The target is a peptidyl-prolyl cis-trans isomerase.

Target sequence: MKQHRLAAAVALVGLVLAGCDQQASSPELKTPAQKASYGIGLNMGKSLAQEGMEDLDSKAVALGIEDAVGKKEQRIKDEELVEAFTSLQKRAEERLAKASEEAASAGKKFLEENAKKPGVVTTASGLQYEVVKKADGPQPKPTDVVTVHYEGKLIDGKVFDSSVERGSPIDLPVSGVIPGWVEGLQLMHVGEKYKLFIPAELAYGAQSPSPLIPANSVLVFDLELIAIKDPAQLQGDAPEAQAPAEAPAEAPAK

Starting minibinder sequence: SEKAKEKARKLAERIAKRIEILEYRLKYADMPVIPKESANYDKGKLETALAFYRGLYRFLERVQQ

Structure prediction before any mutation:
């Protein structure tokens, strides 16, 4: 027992002494090549982490790069790589499924508590809303195009989309948006501001459109209805919703 | 190695499903999130992940013959 602790201490001291320059300078990020290599690793790491691959071994990845560039023989047989990639993919899928489950659980609790707040109305569909600013303008019809400003957030306050950040309002067909917005817009009058609290089933459900929005997320919108336009005035300012196919499910079916 | 080919086929099915999701997101990446079929996020991260999965898928095809 104490022999292993001494061996670990000696190995640590030996590592420091034998590689003092390496220890002090690792990682080195001084030359253009070093900075570019760091940038490659950073970009790849961020992309794969969004896929749930949060436990990659950076030293093993670097070894694979060195071997490939040096045209060396593969160290791990293809059969073993299949097993390793299977394990990695299953772990990644488990992390994404956990995020979805947490979003669903937190969303249910949020909507239950939010429905009790003064000023919050729950409709028959389960949509919740709060009137932030009243106005006396017309209400949109399902066939209309509306001009809106909006900001969309998760229940933890993380913004996933904002016309305010883009600096201009957007034109959208009333019938071409998520169901919570279809209903919400038709409750509003031009000039009004609403806060919408949209259950996942009135948004994207189990089908995440973006890594910014976990599957089964409740969405919170600040929504300002600026104007109503005739559909004949829609000239590609907003894409017409022509989706023949639904988004694939974020988590595996089983 | 028939067992290895079957394991590679099963993994390829999982990877194909993920590729389908990422291709959908990339197709609609420039659209506002409000339309049901759109997403608004970094295309570069999508393309990097797709490149990884497509490479993995081709490897699995070679294992299967």
């Amino acid at each position: 027992m104490k022999q292993h602790r001494l061996a670990a201490a000696v190995a640590l001291v030996g590592l420091v002494l034998a590689g003092c320059d390496q220890q002090a300078s690792s990682p080195e990020l001084k030359t253009p090549a070093q900075k570019a290599s760091y940038g490659i690793g950073l970009n790849m790491g961020k992309s794969l982490a969004q896929e749930g691959m949060e436990d990659l071994d950076s030293k093993a990845v670097a070894l694979g790069i060195e071997d490939a560039v040096g045209k060396k023989e593969q160290r791990i047989k293809d059969e073993e790589l299949v097993e390793a990639f299977t394990s990695l993919q299953k772990r990644a899928e488990e992390r994404l499924a956990k995020a979805s489950e947490e979003a669903a659980s937190a969303g249910k609790k949020f909507l239950e508590e939010n429905a009790k707040k003064p000023g919050v109305v729950t409709t028959a569909s389960g949509l919740q809303y709060e009137v932030v600013k009243k106005a006396d303008g017309p209400q949109p019809k399902p066939t209309d195009v509306v001009t809106v400003h909006y900001e969309g957030k998760l229940i933890d306050g993380k913004v996933f989309d904002s016309s305010v950040e883009r600096g201009s309002p957007i034109d959208l067909p009333v019938s071409g948006v998520i169901p919570g917005w279809v209903e919400g817009l038709q409750l509003m009058h031009v000039g009004e501001k609403y806060k919408l609290f949209i259950p996942a089933e009135l948004a994207y459900g189990a089908q995440s459109p973006s890594p910014l929005i976990p599957a089964n997320s409740v969405l919170v919108f600040d929504l300002e209805l600026i104007a109503i336009k005739d559909p004949a005035q829609l000239q590609g300012d907003a894409p017409e919703a022509q989706a023949p196919a639904e988004a694939p499910a974020e988590a595996p079916a089983k | 190695s028939e067992k290895a080919k079957e394991k590679a086929r099963k993994l390829a099915e999982r990877i194909a499903k993920r590729i389908e999701i990422l291709e959908y997101r990339l197709k609609y990446a420039d659209m506002p999130v409000i339309p049901k079929e759109s997403a608004n996020y970094d295309k570069g991260k999508l393309e990097t992940a797709l490149a990884f999965y497509r490479g993995l898928y081709r490897f699995l095809e070679r294992v299967q013959q």

All structures, and all judgments of whether a mutation helps, harms or preserves binding, are computed rather than measured.

The first step, p.Lys36Ile + p.Ala49Leu, reduces predicted binding relative to the starting design. In the binder's loop, Lys36 has no steady partner, whereas Ile36 meets target Tyr204 and Pro209 and hydrogen-bonds to Asp161 through its backbone. In the second helix, Leu49 adds target Ser47 and Leu48 to alanine's contact with Glu51. However, binder Leu22 loses target Glu51 and binder Lys45 loses its packing against target Ser47, so the added bulk may displace neighbours. The starting design remains the baseline.

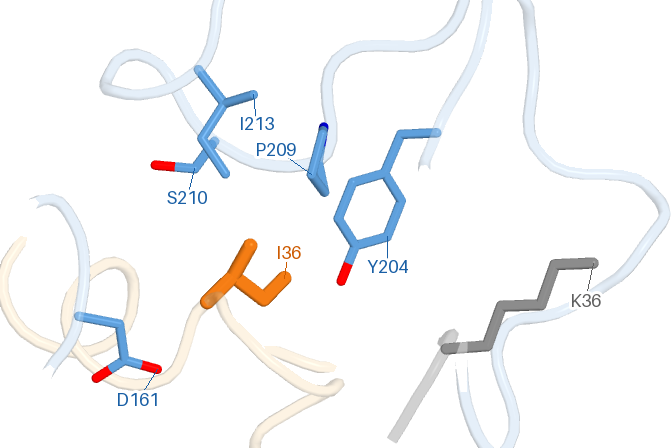
The p.Lys36Ile site near target Asp161, Tyr204 and Pro209, with the old binder laid onto the new pose, the old side chain gray, the new one orange and target residues blue. Each close-up shows one of several predicted models, with close polar atoms joined by dashes; the description keeps to bonds found in a majority of the models.

With p.Met31Ile + p.Pro32Val, the modelled interaction gets much weaker. Loop residue 31 trades a glancing contact with target Pro239 for one with Gln242, and Val32 reaches Pro239 where proline had no stable partner. These contacts do not explain the decline, although replacing proline may loosen the loop. Neither mutation is kept.

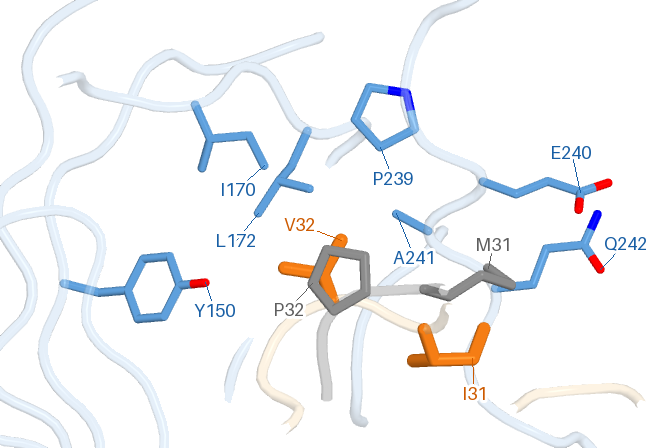
The p.Met31Ile + p.Pro32Val sites with target Pro239 and Gln242.

The p.Ala4Leu + p.Pro35Tyr variant is expected to be a stronger binder. In the first helix, Leu4 retains target Glu79 and extends to the nonpolar Val82. In the loop, Pro35 only grazes target Leu172, whereas Tyr35 lies against Leu172, Pro173 and Pro239 and forms a backbone hydrogen bond to Tyr204. Binder Lys36 and Asn40 also gain main-chain hydrogen bonds with target Gly176 and Pro209, respectively. Better nonpolar coverage and a better-seated loop could both contribute, and the pair enters the baseline.

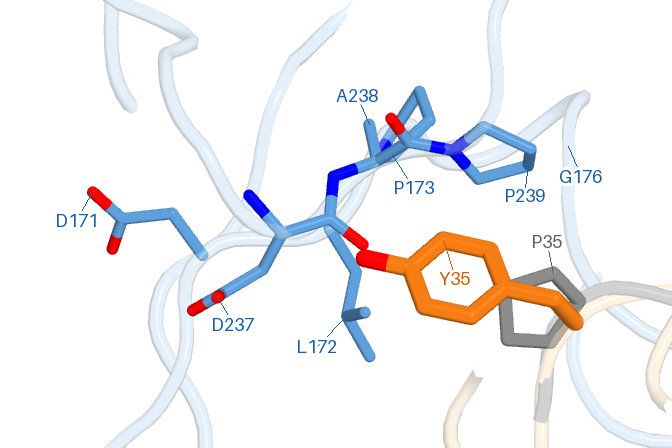
The p.Pro35Tyr site with target Leu172, Pro173 and Pro239.

Next, p.Ile15Ala + p.Pro32Arg + p.Tyr35Glu scores far below the new baseline. Shortening first-helix residue 15 nearly removes its contact with target Gln89, and Arg32 only brushes target Gln242. Glu35 gives up the tyrosine's contacts and puts a negative charge near target Asp161, which probably repels it. The pose shifts, and binder Glu20 and Ile21 leave target Pro248. The baseline is retained.

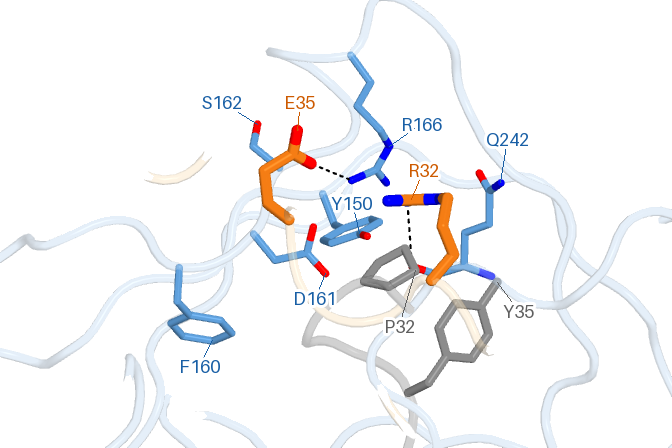
The p.Pro32Arg + p.Tyr35Glu sites near target Asp161 and Gln242, with the old binder laid onto the new pose.

Predicted binding is essentially unchanged by p.Ala51Ser + p.Gly55Ser. Neither second-helix position engages the target steadily before or after mutation, which probably explains why small polar side chains are tolerated. The serines are not carried forward.

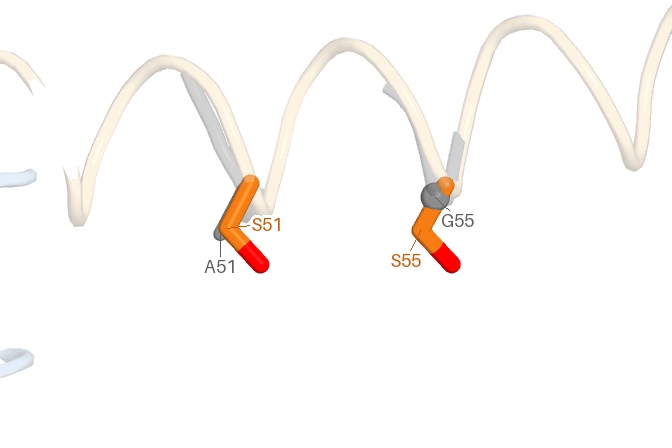
The p.Ala51Ser + p.Gly55Ser sites, with no target residue close enough to be drawn.

For p.Glu37Asn + p.Lys45Glu + p.Tyr53Phe, predicted binding is improved. Loop residue 37 exchanges contact with target Pro244 for a hydrogen bond to the Ala245 backbone. In the second helix, Glu45 preserves lysine's contacts with target Lys46 and Ser47 and adds a hydrogen bond to Gln50; its negative charge may also suit Lys46 better. Phe53, like tyrosine, rests against target Glu51 and Met53. Binder Arg25 gains a salt bridge to target Glu51, while binder Arg18 loses one to target Glu250. The individual effects are unresolved, and all three mutations join the baseline.

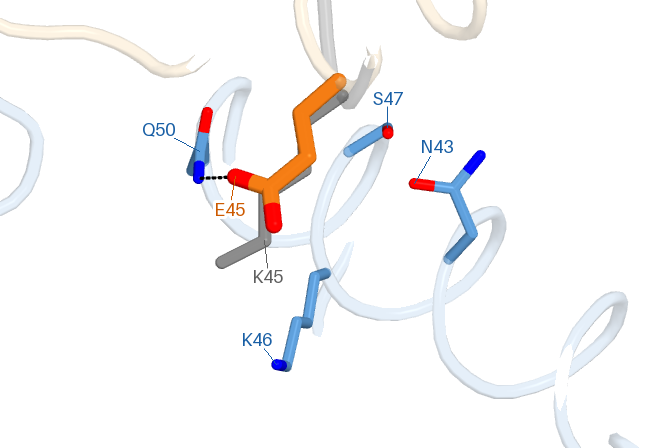
The p.Lys45Glu site with target Lys46, Ser47 and Gln50.

The combination p.Asn37Arg + p.Phe53Tyr + p.Gln64Met scores below this baseline. Arg37 abandons the target Ala245 backbone for that of Glu240 and also touches Pro244. Tyr53 adds a hydrogen bond to target Glu51, while residue 64, near the binder's C-terminus, stays clear of the interface. Binder Ala49 loses target Ser47. The altered loop attachment may be the cost, and the set is discarded.

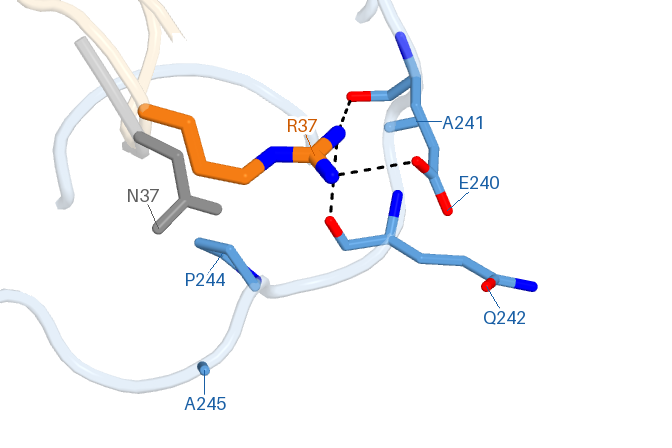
The p.Asn37Arg site with target Glu240, Pro244 and Ala245.

A much weaker binder is expected from p.Leu22Phe + p.Tyr28Arg, both in the first helix. Phe22 meets target Glu51 just as leucine does, and Arg28 contacts target Pro244 instead of Ala245. Binder Val33 and Ser38 stop packing against target Tyr204, although Ser38 now hydrogen-bonds to it. This suggests that the helix mutations unsettle the adjoining loop. The baseline stands.

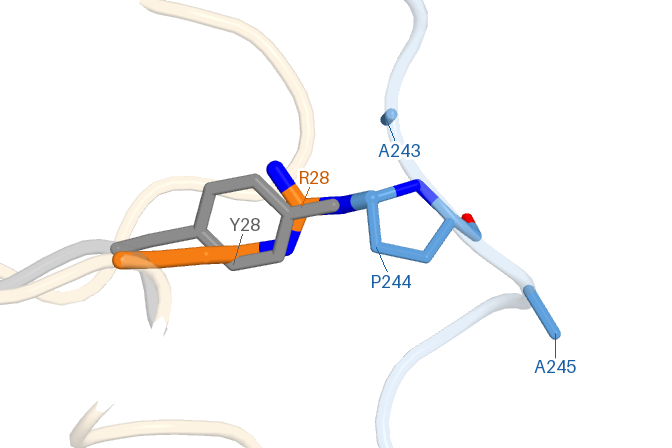
The p.Tyr28Arg site with target Pro244 and Ala245.

Introducing p.Arg14Phe + p.Thr48Ile weakens the modelled interaction. In the first helix, Arg14 lies along target Gln89 and Lys90 and forms a salt bridge with Glu93, whereas Phe14 hardly reaches Gln89. In the second, Ile48 touches target Asn43 and Ser47 but cannot make threonine's hydrogen bond to Asn43. The lost polar interactions apparently outweigh any relief of repulsion between binder Arg14 and target Lys90, and both mutations are dropped.

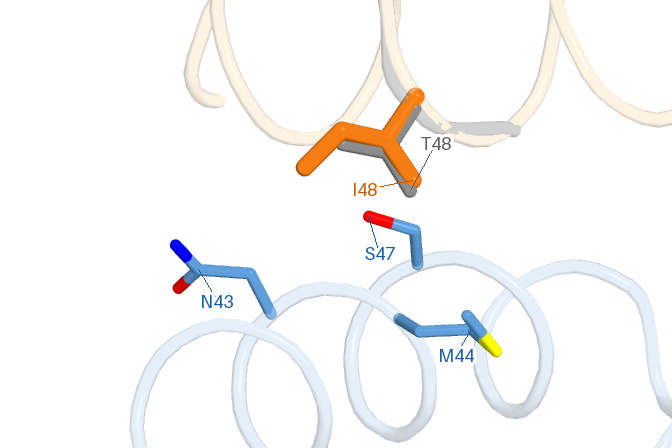
The p.Thr48Ile site with target Asn43 and Ser47.

Predicted binding falls sharply with p.Arg25Lys + p.Ser38Phe + p.Asn40Ser. First-helix Arg25 bridges target Glu51 and Glu250, but lysine, with its smaller charged group, holds only Glu250. In the loop, Phe38 packs against target Pro239 instead of Tyr204, to which it makes a backbone hydrogen bond, and Ser40 preserves the main-chain bond to target Pro209. Binder Arg14 also leaves target Gln89 and Lys90. The lost bridge and the loop's added bulk are both plausible causes, and the baseline is kept.

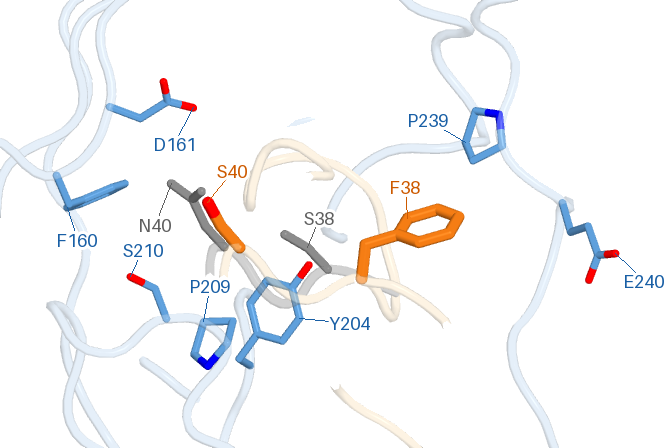
The p.Ser38Phe + p.Asn40Ser sites with target Tyr204, Pro209 and Pro239.

The p.Ile34Val + p.Phe53Tyr variant scores about level with the baseline. Loop residue Val34 still occupies the largely aromatic pocket of target Tyr150, Leu172, Trp181 and Phe221 and keeps the main-chain bond with Ile178, though the one to Tyr204 is lost. Tyr53 retains the ring's contacts and hydrogen-bonds to target Glu51. Either both conservative mutations are tolerated or their effects cancel, and neither is adopted.

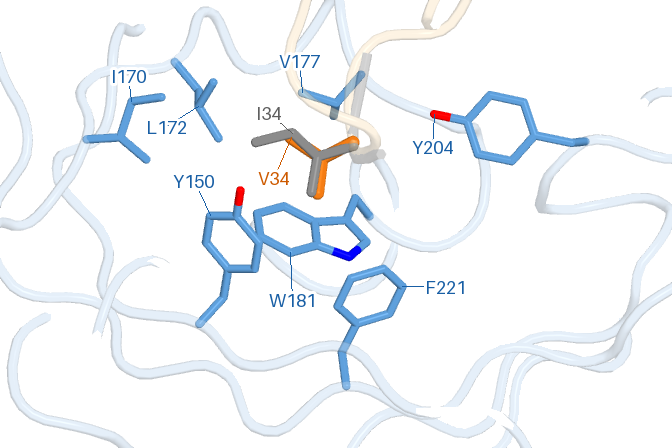
The p.Ile34Val site with target Tyr150, Leu172, Trp181 and Phe221.

With p.Leu11Gln + p.Ala39Ser + p.Phe53Ile, predicted binding is greatly reduced. First-helix Leu11 covers target Phe85, Thr86 and Gln89, but glutamine keeps only Thr86, to which it hydrogen-bonds. Ile53 loses target Glu51 and scarcely reaches Met53, which binder Phe52 also leaves. Loop residue 39 stays marginal to target Pro209. Thinner hydrophobic packing on both binder helices is the likely cause, and the baseline does not change.

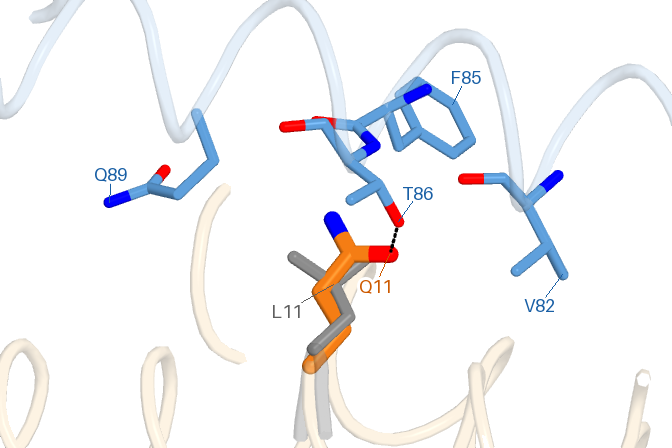
The p.Leu11Gln site with target Phe85, Thr86 and Gln89.

The modelled interaction gets weaker with p.Glu45Leu + p.Ala51Ser. Leu45 keeps target Lys46 and Ser47 and adds Asn43, but forfeits the hydrogen bond to Gln50. Ser51 again has no steady partner and was tolerated earlier alongside p.Gly55Ser. This points to residue 45, where a carboxylate seems to suit the polar surroundings better than leucine does. The pair is not retained.

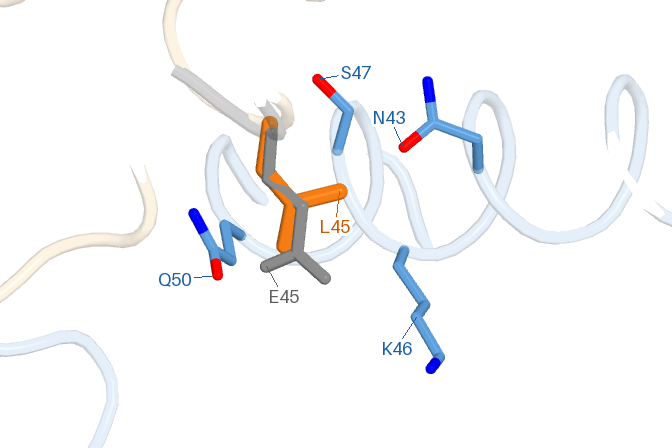
The p.Glu45Leu site with target Asn43, Lys46, Ser47 and Gln50.

The step p.Lys7Leu + p.Asn40Ala yields a design expected to bind more weakly than the baseline. First-helix Leu7 only skims target Val82 and Glu83, replacing lysine's salt bridge to Glu83. Ala40 maintains the main-chain bond with target Pro209, although binder Ser38 loses its contact with target Tyr204. The missing charge pair is a plausible cause, with a possible contribution from the loop. Both mutations are set aside.

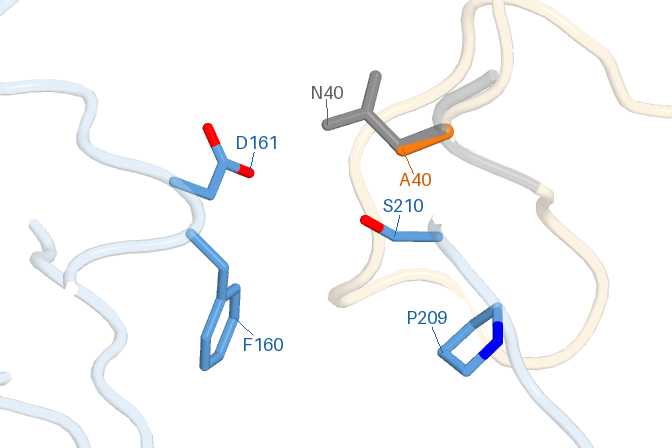
The p.Asn40Ala site with target Pro209 and Ser210.

In the second helix, p.Ala49Arg + p.Phe52Tyr scores far below the baseline. Arg49 extends beyond target Ser47 to Gln50 and forms a salt bridge with Glu51. Tyr52 keeps target Leu48 and Met53 but loses Phe85, and binder Arg14 leaves target Gln89 and Lys90. A hydroxyl may fit poorly in the nonpolar patch around residue 52, and arginine, like leucine earlier, may crowd position 49. The baseline is unaltered.

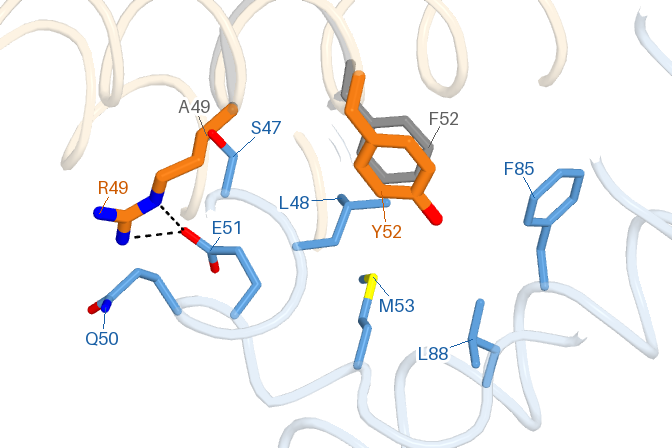
The p.Ala49Arg + p.Phe52Tyr sites with target Leu48, Glu51, Met53 and Phe85.

Predicted binding is reduced by p.Asn37Tyr + p.Glu45Leu + p.Phe53Tyr. Tyr37 gives up the hydrogen bond to target Ala245 for a faint contact with Tyr204. Leu45 again loses target Gln50, while Tyr53 again bonds to target Glu51. Binder Val33 also loses target Ile213. Since Tyr53 appears in a neutral variant, positions 37 and 45 are the likelier sources of the decline. None is carried forward.

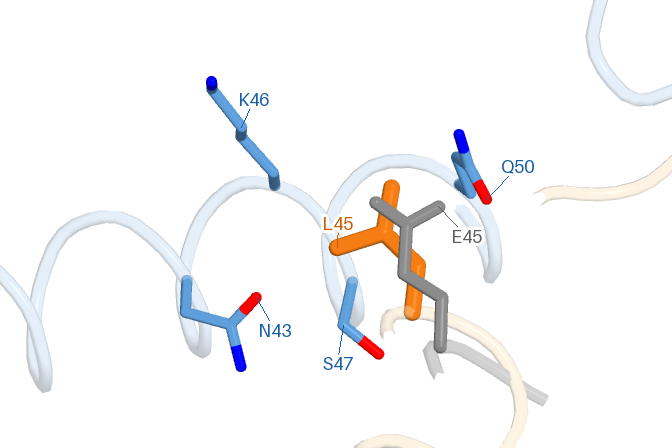
The p.Glu45Leu site with target Lys46, Ser47 and Gln50.

The first-helix pair p.Leu4Lys + p.Arg25Asn is expected to give a weaker binder. Lys4 keeps target Glu79 and gains a salt bridge to Glu83 but leaves Val82. The short, neutral Asn25 loses the salt bridges to target Glu51 and Glu250, and binder Phe52 loses target Phe85. Binder Arg18 regains target Glu250, but the new charge pairs apparently do not compensate. The baseline holds.

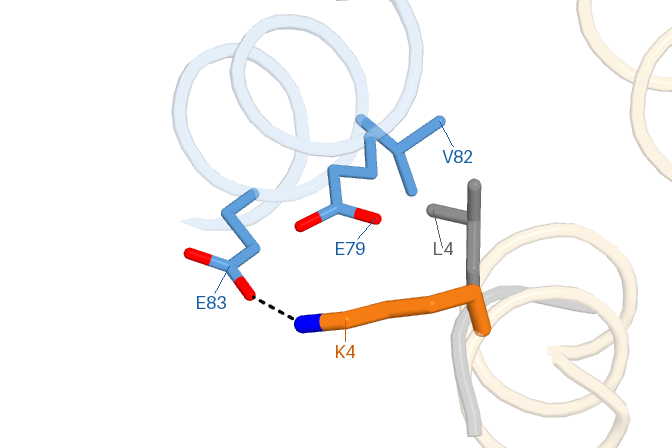
The p.Leu4Lys site with target Glu79, Val82 and Glu83.

With p.Lys17Leu + p.Pro32Ala, the design scores below the baseline. First-helix residue 17 loses a marginal contact with target Ala249. Ala32 keeps proline's light contacts with target Tyr150, Asp161 and Tyr204, but not Ile170, and binder Arg14 leaves target Gln89 and Lys90. The small changes at the mutated sites explain little, though a loss of proline's rigidity would fit all three variants altered at position 32. Neither mutation is kept.

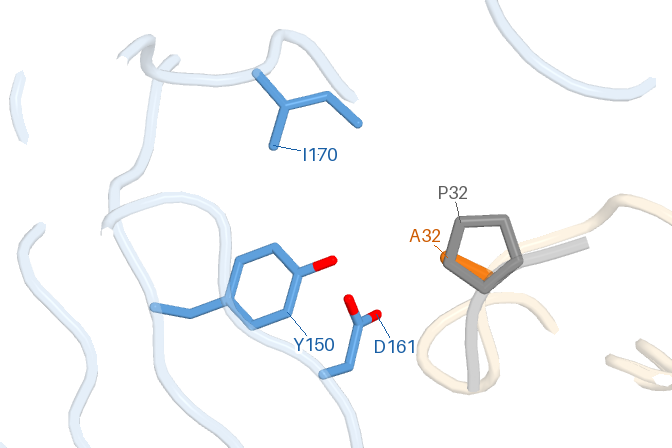
The p.Pro32Ala site with target Tyr150, Asp161 and Ile170.

The best design overall carries p.Ala4Leu + p.Pro35Tyr + p.Glu37Asn + p.Lys45Glu + p.Tyr53Phe. It is expected to be a much stronger binder than the starting design, and its interface is predicted with confidence.

Final sequence: SEKLKEKARKLAERIAKRIEILEYRLKYADMPVIYKNSANYDKGELETALAFFRGLYRFLERVQQ

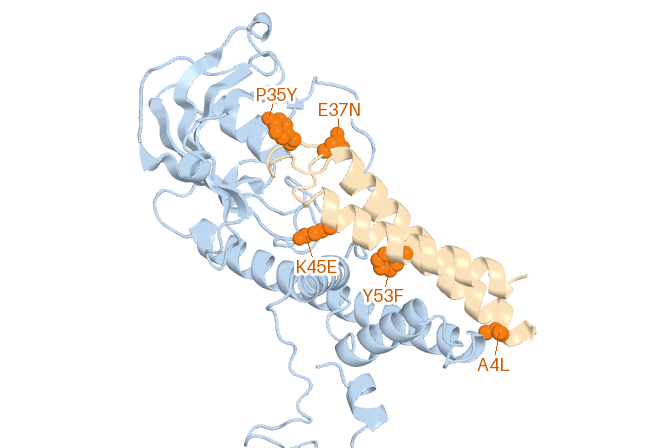
The whole final complex, with the target pale blue, the binder pale orange and side chains that differ from the start shown as orange spheres.

The predictions favor a binder that covers the target's helices with hydrophobic side chains while its loop fills the aromatic pocket. Binder Leu4, Leu11, Phe52, Leu56 and Phe59 cover the surface around target Val82 and Phe85, and an aromatic ring at position 53 rests against target Met53. In the loop, the models favor isoleucine or valine at 34 in the pocket around target Trp181 and Phe221, with Tyr35 against target Leu172. Binder Val33 and Tyr41 contact the target loop around Pro209, and main-chain hydrogen bonds help secure the binder's loop.

Around these contacts, the predictions favor matched polar groups: binder Lys7 for target Glu83, Arg14 for Glu93, Arg25 for Glu51 and Glu250, Asn37 for the Ala245 backbone, Glu45 for Gln50 and Thr48 for Asn43. They disfavor replacing these with hydrophobic residues, making positions 11 or 52 more polar, placing an acid at 35 near target Asp161, enlarging Ala49 or Ser38, and removing Pro32. Because every step combines mutations, these preferences for individual positions remain inferences.